An arginine on the first helix of the target, an acyl carrier protein from Myxococcota, stood beside a stretch rich in acidic residues. A 93-residue minibinder was modelled against this site. All structures were computed, and whether binding rose or fell was a prediction that no measurement checked.

Target sequence: MTMTPAQARQRVAEALARVAPEIDLADVEDDVDLREELDIDSMDFRRFVIELCQALAVDIPEADYGRLATLGGAIEYVRERVASA

Starting binder: SSKEKEEIVNLFQKIFGDDPKIEELKKLLIEYLNAPDNGKFFADVREALDIARKTLEKVKKKTLSPEEIRKRKIRIAQNAIRDIRWLLEDYQN

Folding the sequences together gives this model.
């Protein structure tokens, strides 16, 4: 059984809130670039990935980081990763 | 069942109110719920709405103006409807 889009959205939002709590994710469109539009630096972005890995008990290869550039991309990626675990 | 669909639409309305943008989203929800009767799909839709309700509750606890809260409410509803559309596509494929 795969993770639903809403479940994945919740998990991604929780991970982002831990590294960038000042960002109101309820006001962020799915296609907004997290680093370019929201000024999430490379350190915070890496922390975000670590939070996702820990929360979902998965490994996210650095080659896949480009897929995590937007909220929508991260949701889709998380769904795929959990389905393959 | 049509009772399950009605309960879901009522839940959406209870969470998000009756702003014109919310009414447009409610029409989409009604359309998506007209898919073949599927209890698991309806359960997953209810869960998506519960997640959205919890997100809205967190927004309401922030120091925000009523207009800022309204903007976030509409965004949360939009995201929930998009997620339900995506969920429907999964069930149809």
């Amino acid at each position: 059984m795969t993770m639903t889009p809403a479940q994945a959205r919740q998990r991604v939002a929780e991970a982002l809130a831990r590294v960038a709590p000042e960002i109101d994710l309820a006001d962020v469109e799915d296609d907004v670039d997290l680093r370019e539009e929201l000024d999430i630096d490379s350190m915070d972005f890496r922390r975000f990935v670590i939070e996702l890995c820990q929360a979902l008990a998965v490994d996210i290869p650095e080659a896949d980081y480009g897929r995590l550039a937007t909220l929508g991309g991260a949701i889709e990626y998380v769904r795929e990763r959990v389905a393959s675990a | 069942s049509s009772k399950e669909k009605e309960e879901i639409v009522n839940l959406f309305q209870k969470i998000f109110g009756d702003d014109p943008k919310i009414e447009e989203l409610k029409k989409l929800l009604i359309e998506y719920l007209n898919a073949p009767d599927n209890g698991k799909f309806f359960a997953d839709v209810r869960e998506a709405l519960d997640i959205a309700r919890k997100t809205l509750e967190k927004v309401k606890k922030k120091t925000l103006s009523p207009e800022e809260i309204r903007k976030r409410k509409i965004r949360i509803a939009q995201n929930a409807i998009r997620d339900i559309r995506w969920l429907l596509e999964d069930y149809q494929n």

The binder faced the site with its third and fourth helices. The arginine, target Arg9, lay between a small uncharged patch at Pro5 and Ala6 and the acidic stretch from Asp24 to Asp30. Each mutant was compared with the parent sequence, the best binder up to that point.

## Mutant 1: Arg72 and Asp83

On the binder's fourth helix, Arg72 was changed to Asp and Asp83 to Glu. Arg72 had formed salt bridges with target Asp24 and Asp27, while Asp83 had paired with target Arg9 and rested against Pro5 and Ala6.

The pair was predicted to be severely damaging, and no reliable pose emerged. An acid facing two acids was probably repelled, which left the effect of the longer Glu83 unclear.

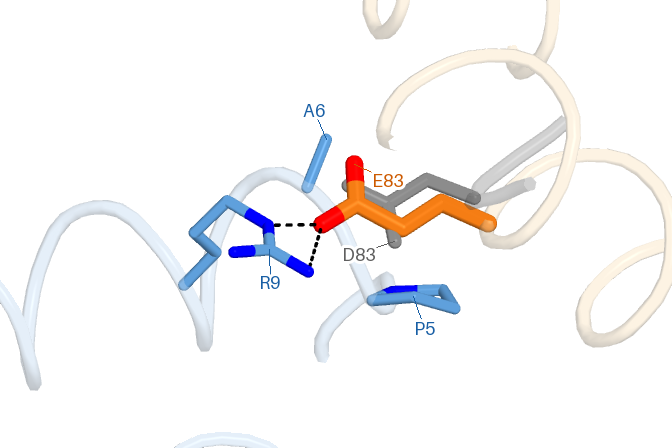
Asp83 to Glu near target Pro5, Ala6 and Arg9, with the old side chain gray, the new one orange and target residues blue. Only one of the repeated predictions is pictured each time, with dashes for its possible hydrogen bonds; the text counts only contacts that most of the models share.

## Mutant 2: Lys71 and Arg75

Lys71 to Ser and Arg75 to Asn replaced two fourth-helix residues that had formed salt bridges with target Asp27 and Glu29, respectively.

Computed binding went up, and the mutant became the parent sequence. Ser71 only grazed target Asp27, but Asn75 hydrogen-bonded to the backbone of target Ala26. A short amide gripping the main chain may have been worth more than two flexible charge pairs.

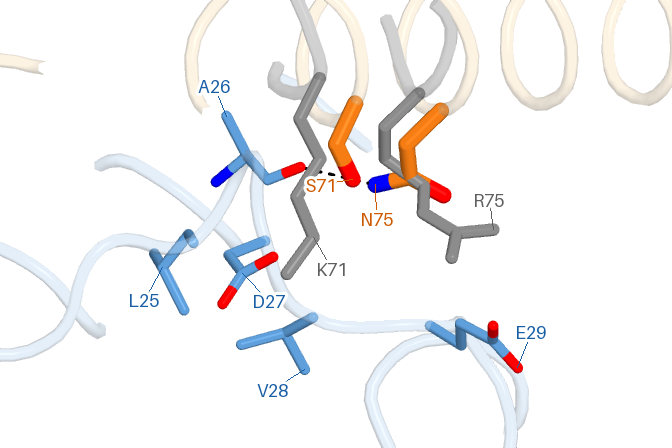
Arg75 to Asn and Lys71 to Ser beside target residues Leu25 to Glu29.

## Mutant 3: Arg72 and Asn75

Arg72 to Leu and Asn75 to Gln altered the partner of target Asp24 and Asp27 and the new link to the target backbone.

The mutant was inferior by the score. Leu72 still lay against target Ala26 and Asp27 but could form no salt bridge, and Gln75, one methylene longer than Asn, missed the backbone hydrogen bond. Either loss could have been responsible.

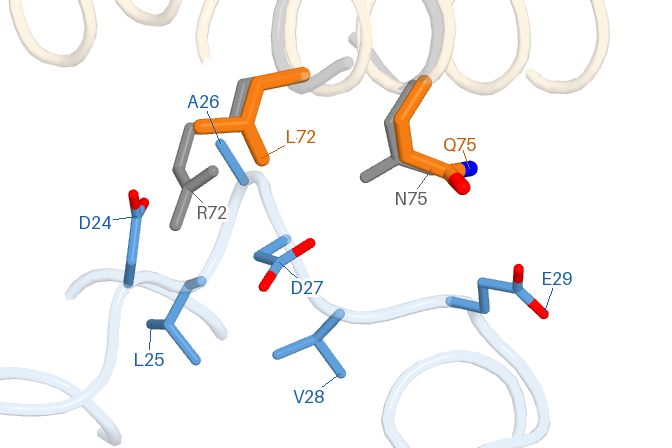
Arg72 to Leu and Asn75 to Gln along target residues Asp24 to Glu29.

## Mutant 4: Leu64 and Arg82

Leu64 to Ala shortened a loop residue that had brushed target Asp24. Arg82 to Phe replaced a fourth-helix residue that had paired with target Asp30, close to the like charge of target Arg9.

Computed binding fell steeply. Ala64 kept no lasting contact, Phe82 scarcely reached the target, and Asn75 lost its backbone bond. Relieving any repulsion from Arg9 apparently did not repay these losses.

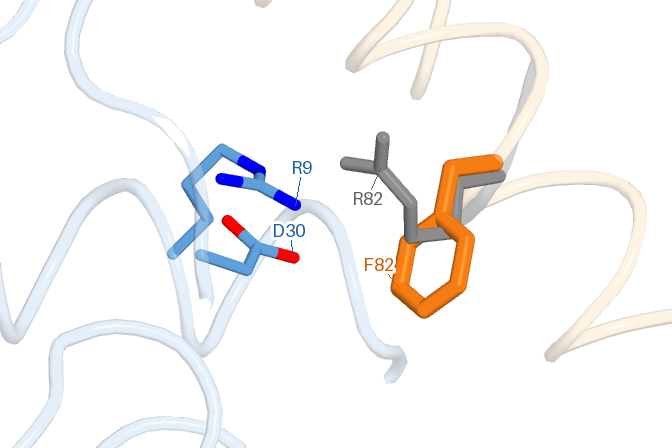
Arg82 to Phe near target Arg9 and Asp30.

## Mutant 5: Ile76 and Asn79

Ile76 to Val and Asn79 to Leu were made on the fourth helix, where the old residues had touched target Ala26 and Arg9, respectively.

The combination was predicted to be advantageous and became the parent sequence. Val76 kept its contact, Leu79 lay against both Arg9 and Asp30 of the target, and binder Thr55 now met Ala26, although binder Lys62 lost a salt bridge to Asp24. Leucine plausibly suited the hydrocarbon stem of Arg9, while the smaller valine may have let the helices settle closer to the target.

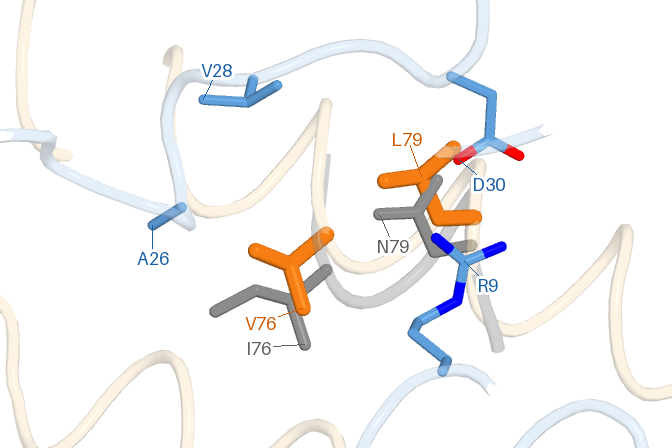
Asn79 to Leu and Ile76 to Val with target Arg9, Ala26, Val28 and Asp30.

## Mutant 6: Asp44 and Arg72

Asp44 to Asn neutralized a third-helix residue in faint contact with target Thr4. Arg72 to Gly removed the side chain bridging target Asp24 and Asp27.

The mutant was far inferior by the score, with no dependable pose. Glycine was the likelier cause, since it gave up both salt bridges and tends to weaken helices.

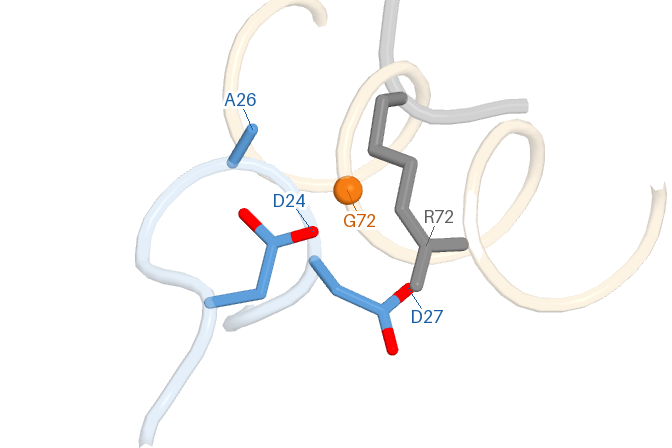
Arg72 to Gly, overlaid on the parent pose, with target Asp24, Ala26 and Asp27.

## Mutant 7: Leu56 and Trp86

Leu56 to Trp enlarged a third-helix residue that had hardly touched target Ala26. Trp86 to His shrank a fourth-helix ring that had spanned target Pro5, Ile75, Glu76 and Arg79.

Computed binding dropped sharply. Trp56 found no stable contact, and His86 retained only Pro5. The smaller, more polar ring probably could not cover a patch spread over two target helices.

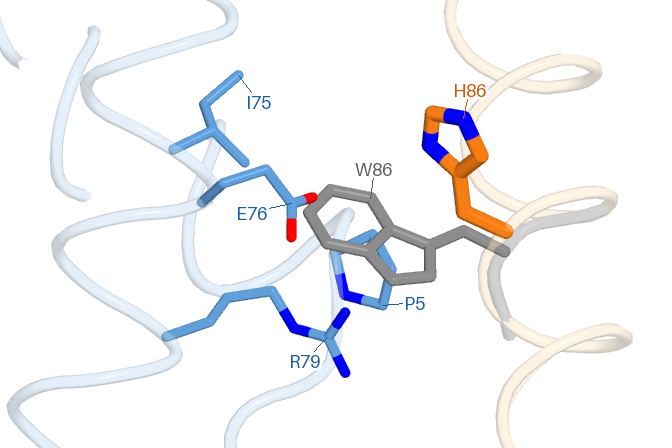
Trp86 to His against target Pro5, Ile75, Glu76 and Arg79.

## Mutant 8: Lys40 and Leu87

Lys40 to Arg was paired with Leu87 to Arg. The third-helix lysine had skimmed target Met1, and the fourth-helix leucine had rested on target Thr4 and Pro5.

These substitutions were predicted to be highly damaging, leaving the pose uncertain. Arg87 seemed the costlier one, because it brought a charge to a nonpolar contact.

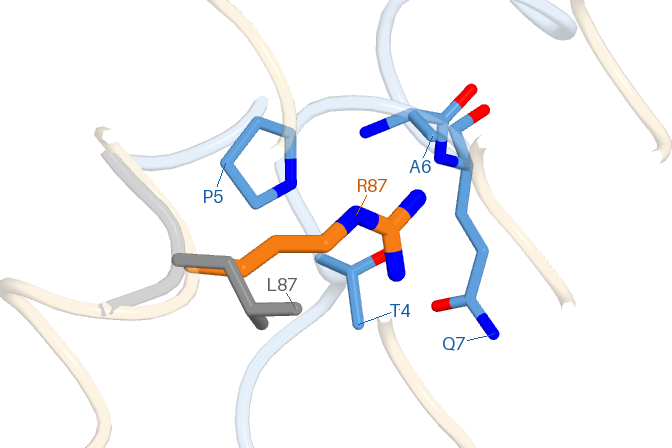
Leu87 to Arg, overlaid on the parent pose, near target residues Thr4 to Gln7.

## Mutant 9: Asp44 and Asp83

Asp44 to Ala trimmed the marginal neighbor of target Thr4, and Asp83 to Glu lengthened the acid that had met target Pro5 and Arg9.

Computed binding went far down, and no credible pose remained. Since Glu83 preserved the charge, the result suggested that reach mattered too, although a role for Ala44 could not be excluded.

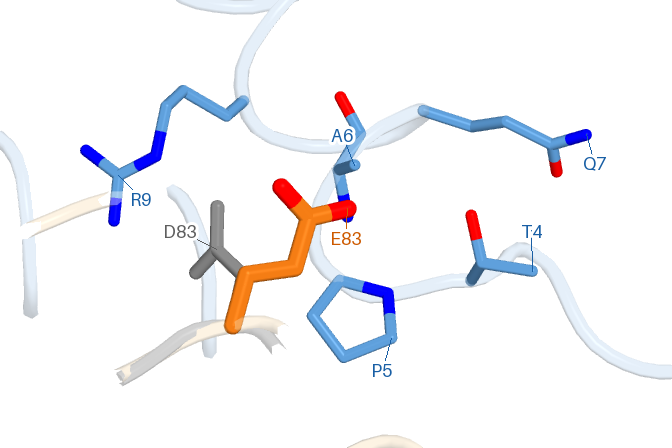
Asp83 to Glu, overlaid on the parent pose, near target Pro5, Ala6 and Arg9.

## Mutant 10: Val76 and Asp83

Val76 to Tyr placed a ring where valine had touched target Ala26. Asp83 to Ser removed the countercharge to target Arg9.

By the score this mutant was greatly inferior, and it could not be placed with confidence. Serine could not supply the salt bridge, and tyrosine may have crowded Ala26.

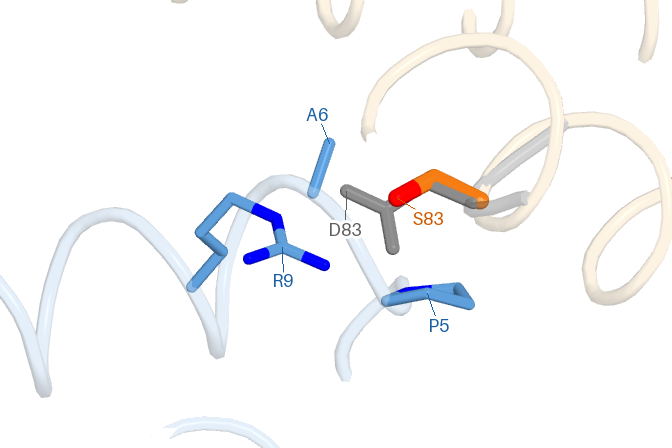
Asp83 to Ser, overlaid on the parent pose, with target Pro5, Ala6 and Arg9.

## Mutant 11: Glu47 and Leu56

On the third helix, Glu47 to Ser shortened the hydrogen-bonding partner of target Gln7, and Leu56 to Phe enlarged a residue at the fringe of target Ala26.

A large fall in computed binding followed. Ser47 seemed too short to hold Gln7, and Phe56 made no consistent contact. Binder Thr55 also left Ala26, hinting that the ring disturbed nearby packing.

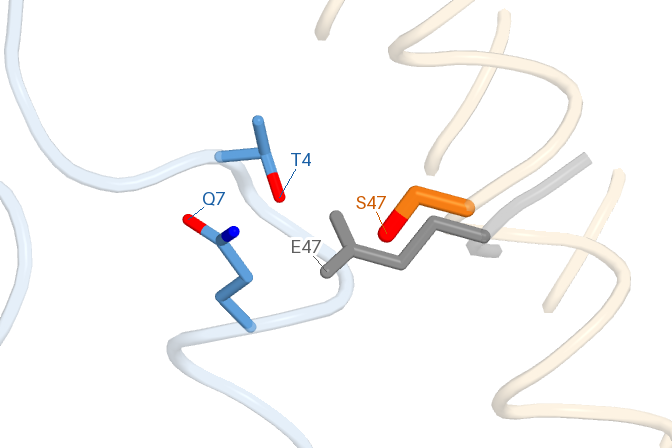
Glu47 to Ser near target Thr4 and Gln7.

## Mutant 12: Ile51 and Asp83

Ile51 to Val shortened a third-helix residue lying on target Ala6 and Gln10. Asp83 to Gln put an amide in place of the acid paired with target Arg9.

Both together were predicted to be very damaging, and no trustworthy pose was found. Gln83 lacked both the charge and the short reach of aspartate, and Val51 may have left a gap.

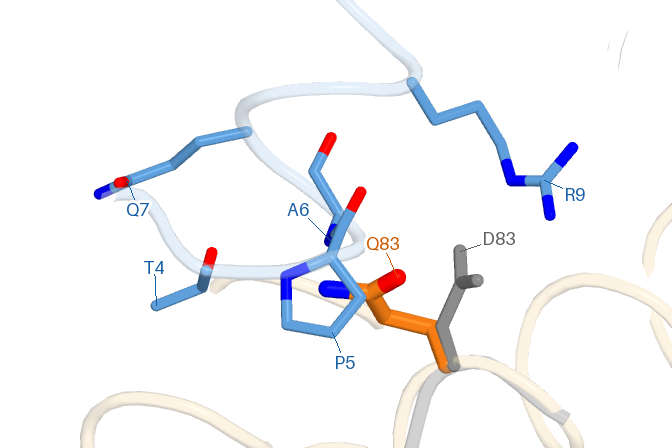
Asp83 to Gln, overlaid on the parent pose, near target Pro5, Ala6 and Arg9.

## Mutant 13: Leu56 and Asn75

Leu56 to Val, at the edge of target Ala26, accompanied Asn75 to His. In this parent sequence, Asn75 had bonded to the backbone of both Ala26 and Val28 of the target.

Computed binding went down. His75 touched target Ala26, Asp27 and Glu29 but kept only the Val28 hydrogen bond, so the ring appeared to be an incomplete stand-in for the amide. Val56 stayed off the target, and binder Thr55 again lost Ala26.

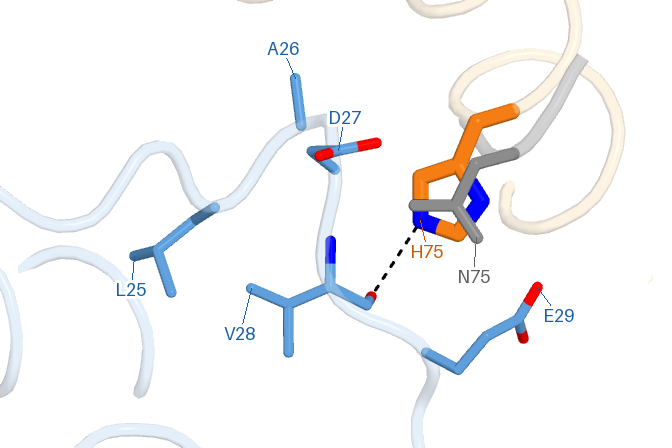
Asn75 to His beside target residues Leu25 to Glu29.

## Mutant 14: Thr55 and Leu79

Thr55 to Asn and Leu79 to Trp replaced residues that had rested on target Ala26 and on target Arg9 and Asp30, respectively.

The score rated this mutant inferior. Asn55 hydrogen-bonded to target Gln10, while Trp79 lay on target Arg9, Leu25 and Ala26 and bonded to the Val28 backbone. These seemingly richer contacts did not explain the decline.

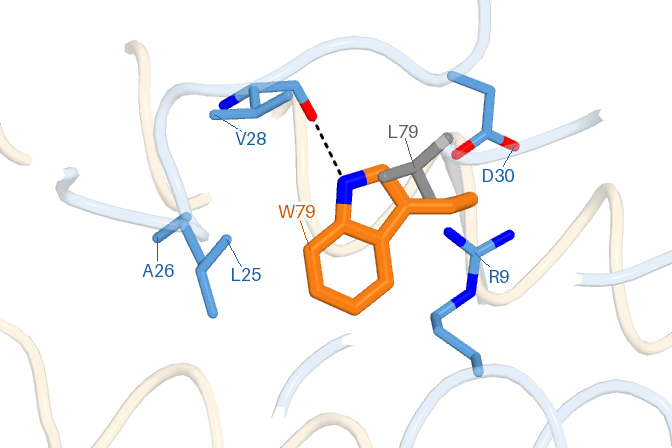
Leu79 to Trp among target Arg9, Leu25, Ala26, Val28 and Asp30.

## Mutant 15: Glu47 and Ile51

Glu47 to Lys reversed the charge of the residue bonded to target Gln7, and Ile51 to Val reduced the one covering target Ala6 and Gln10.

The prediction was one of heavy damage, without a well-defined pose. The pair may have loosened the third helix's hold on the target's first helix at two successive turns.

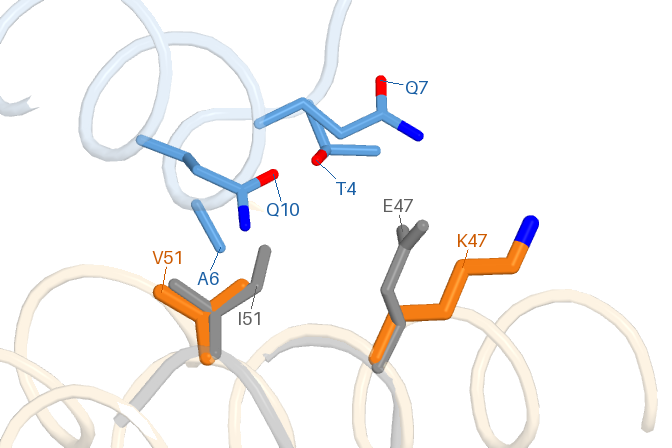
Ile51 to Val and Glu47 to Lys, overlaid on the parent pose, with target Thr4, Ala6, Gln7 and Gln10.

## Mutant 16: Leu79 and Arg82

Leu79 to Lys was combined with Arg82 to Thr. The leucine had touched target Arg9 and Asp30, and the arginine had formed a salt bridge with Asp30.

Computed binding plunged, and the pose became unreliable. Lys79 presumably set a positive charge against Arg9, while Thr82 could not replace the ion pair.

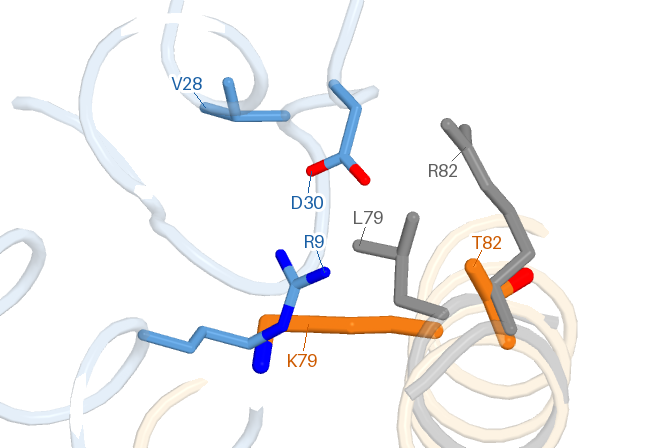
Leu79 to Lys and Arg82 to Thr, overlaid on the parent pose, with target Arg9, Val28 and Asp30.

## Mutant 17: Lys54 and Arg82

Lys54 to Arg altered a third-helix residue just within reach of target Gln10, and Arg82 to Thr again removed the partner of target Asp30.

The mutant proved much inferior by the score. The binder shifted on the target, and neither new residue held a lasting contact. As the other substitution was conservative, Arg82 probably helped to fix the pose.

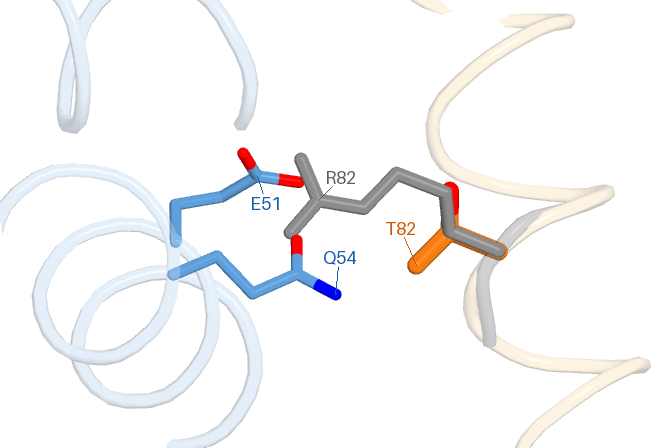
Arg82 to Thr, with the parent binder overlaid on the mutant's pose, and target Glu51 and Gln54.

## Mutant 18: Arg72 and Val76

Arg72 to His and Val76 to Tyr introduced rings where arginine had bridged target Asp24 and Asp27 and both residues had touched target Ala26.

This pair was predicted to be strongly damaging. Both rings hydrogen-bonded to Asp24, but the salt bridges vanished, and binder Asn75 traded its backbone bonds for one to Asp27. The new bonds were apparently poor compensation.

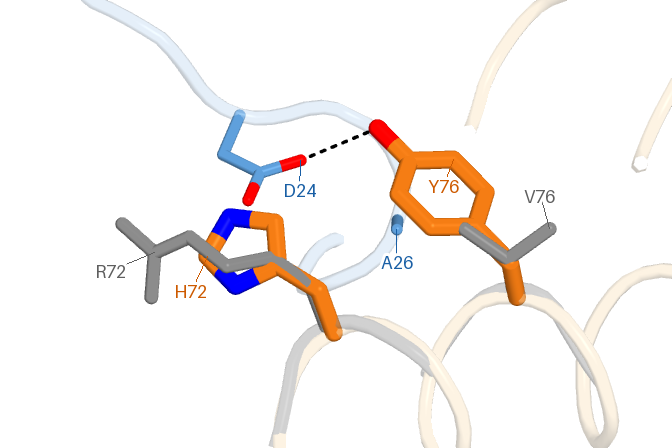
Arg72 to His and Val76 to Tyr, with the parent binder overlaid on the mutant's pose, near target Asp24 and Ala26.

## The resulting binder

The best design was mutant 5, which carried Lys71 to Ser, Arg75 to Asn, Ile76 to Val and Asn79 to Leu. It was far superior to the starting binder by the score, and its interface was predicted with confidence.

Final binder: SSKEKEEIVNLFQKIFGDDPKIEELKKLLIEYLNAPDNGKFFADVREALDIARKTLEKVKKKTLSPEEIRSRKINVAQLAIRDIRWLLEDYQN

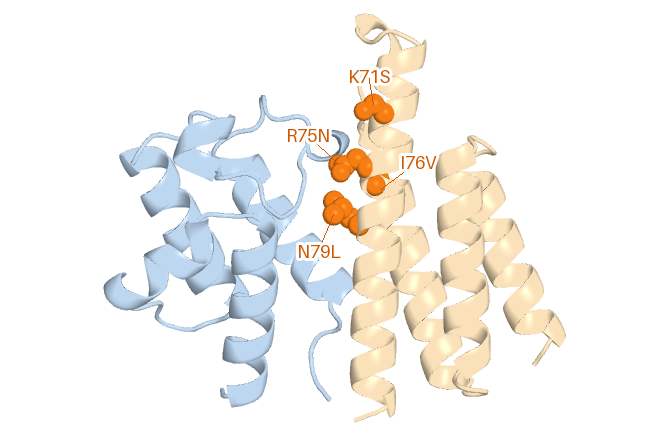
The final complex, with the target pale blue, the binder pale orange and the substituted side chains as orange spheres.

## What the target favored

Because substitutions came in pairs, each positional preference was an inference. The predictions favored arginines at binder positions 72 and 82, facing target Asp24, Asp27 and Asp30, and a short acid at 83 facing target Arg9. At 75 they favored a small amide bonded to the target backbone over a longer or charged side chain.

Nonpolar contacts surrounded these polar ones. The favored binder had compact Val76 and Thr55 on target Ala26, Leu79 on Arg9, Ile51 on Ala6 and Gln10, and Leu87 and the broad ring of Trp86 around Pro5. At the edges, binder Glu47 held target Gln7, and binder Asp90, which was never varied, paired with target Arg79.

The predictions argued against replacing the charged residues at binder positions 72, 82 and 83, putting positive charge at 47, 79 or 87, shrinking 51 or 86, and adding aromatic bulk at 56, 76 or 79.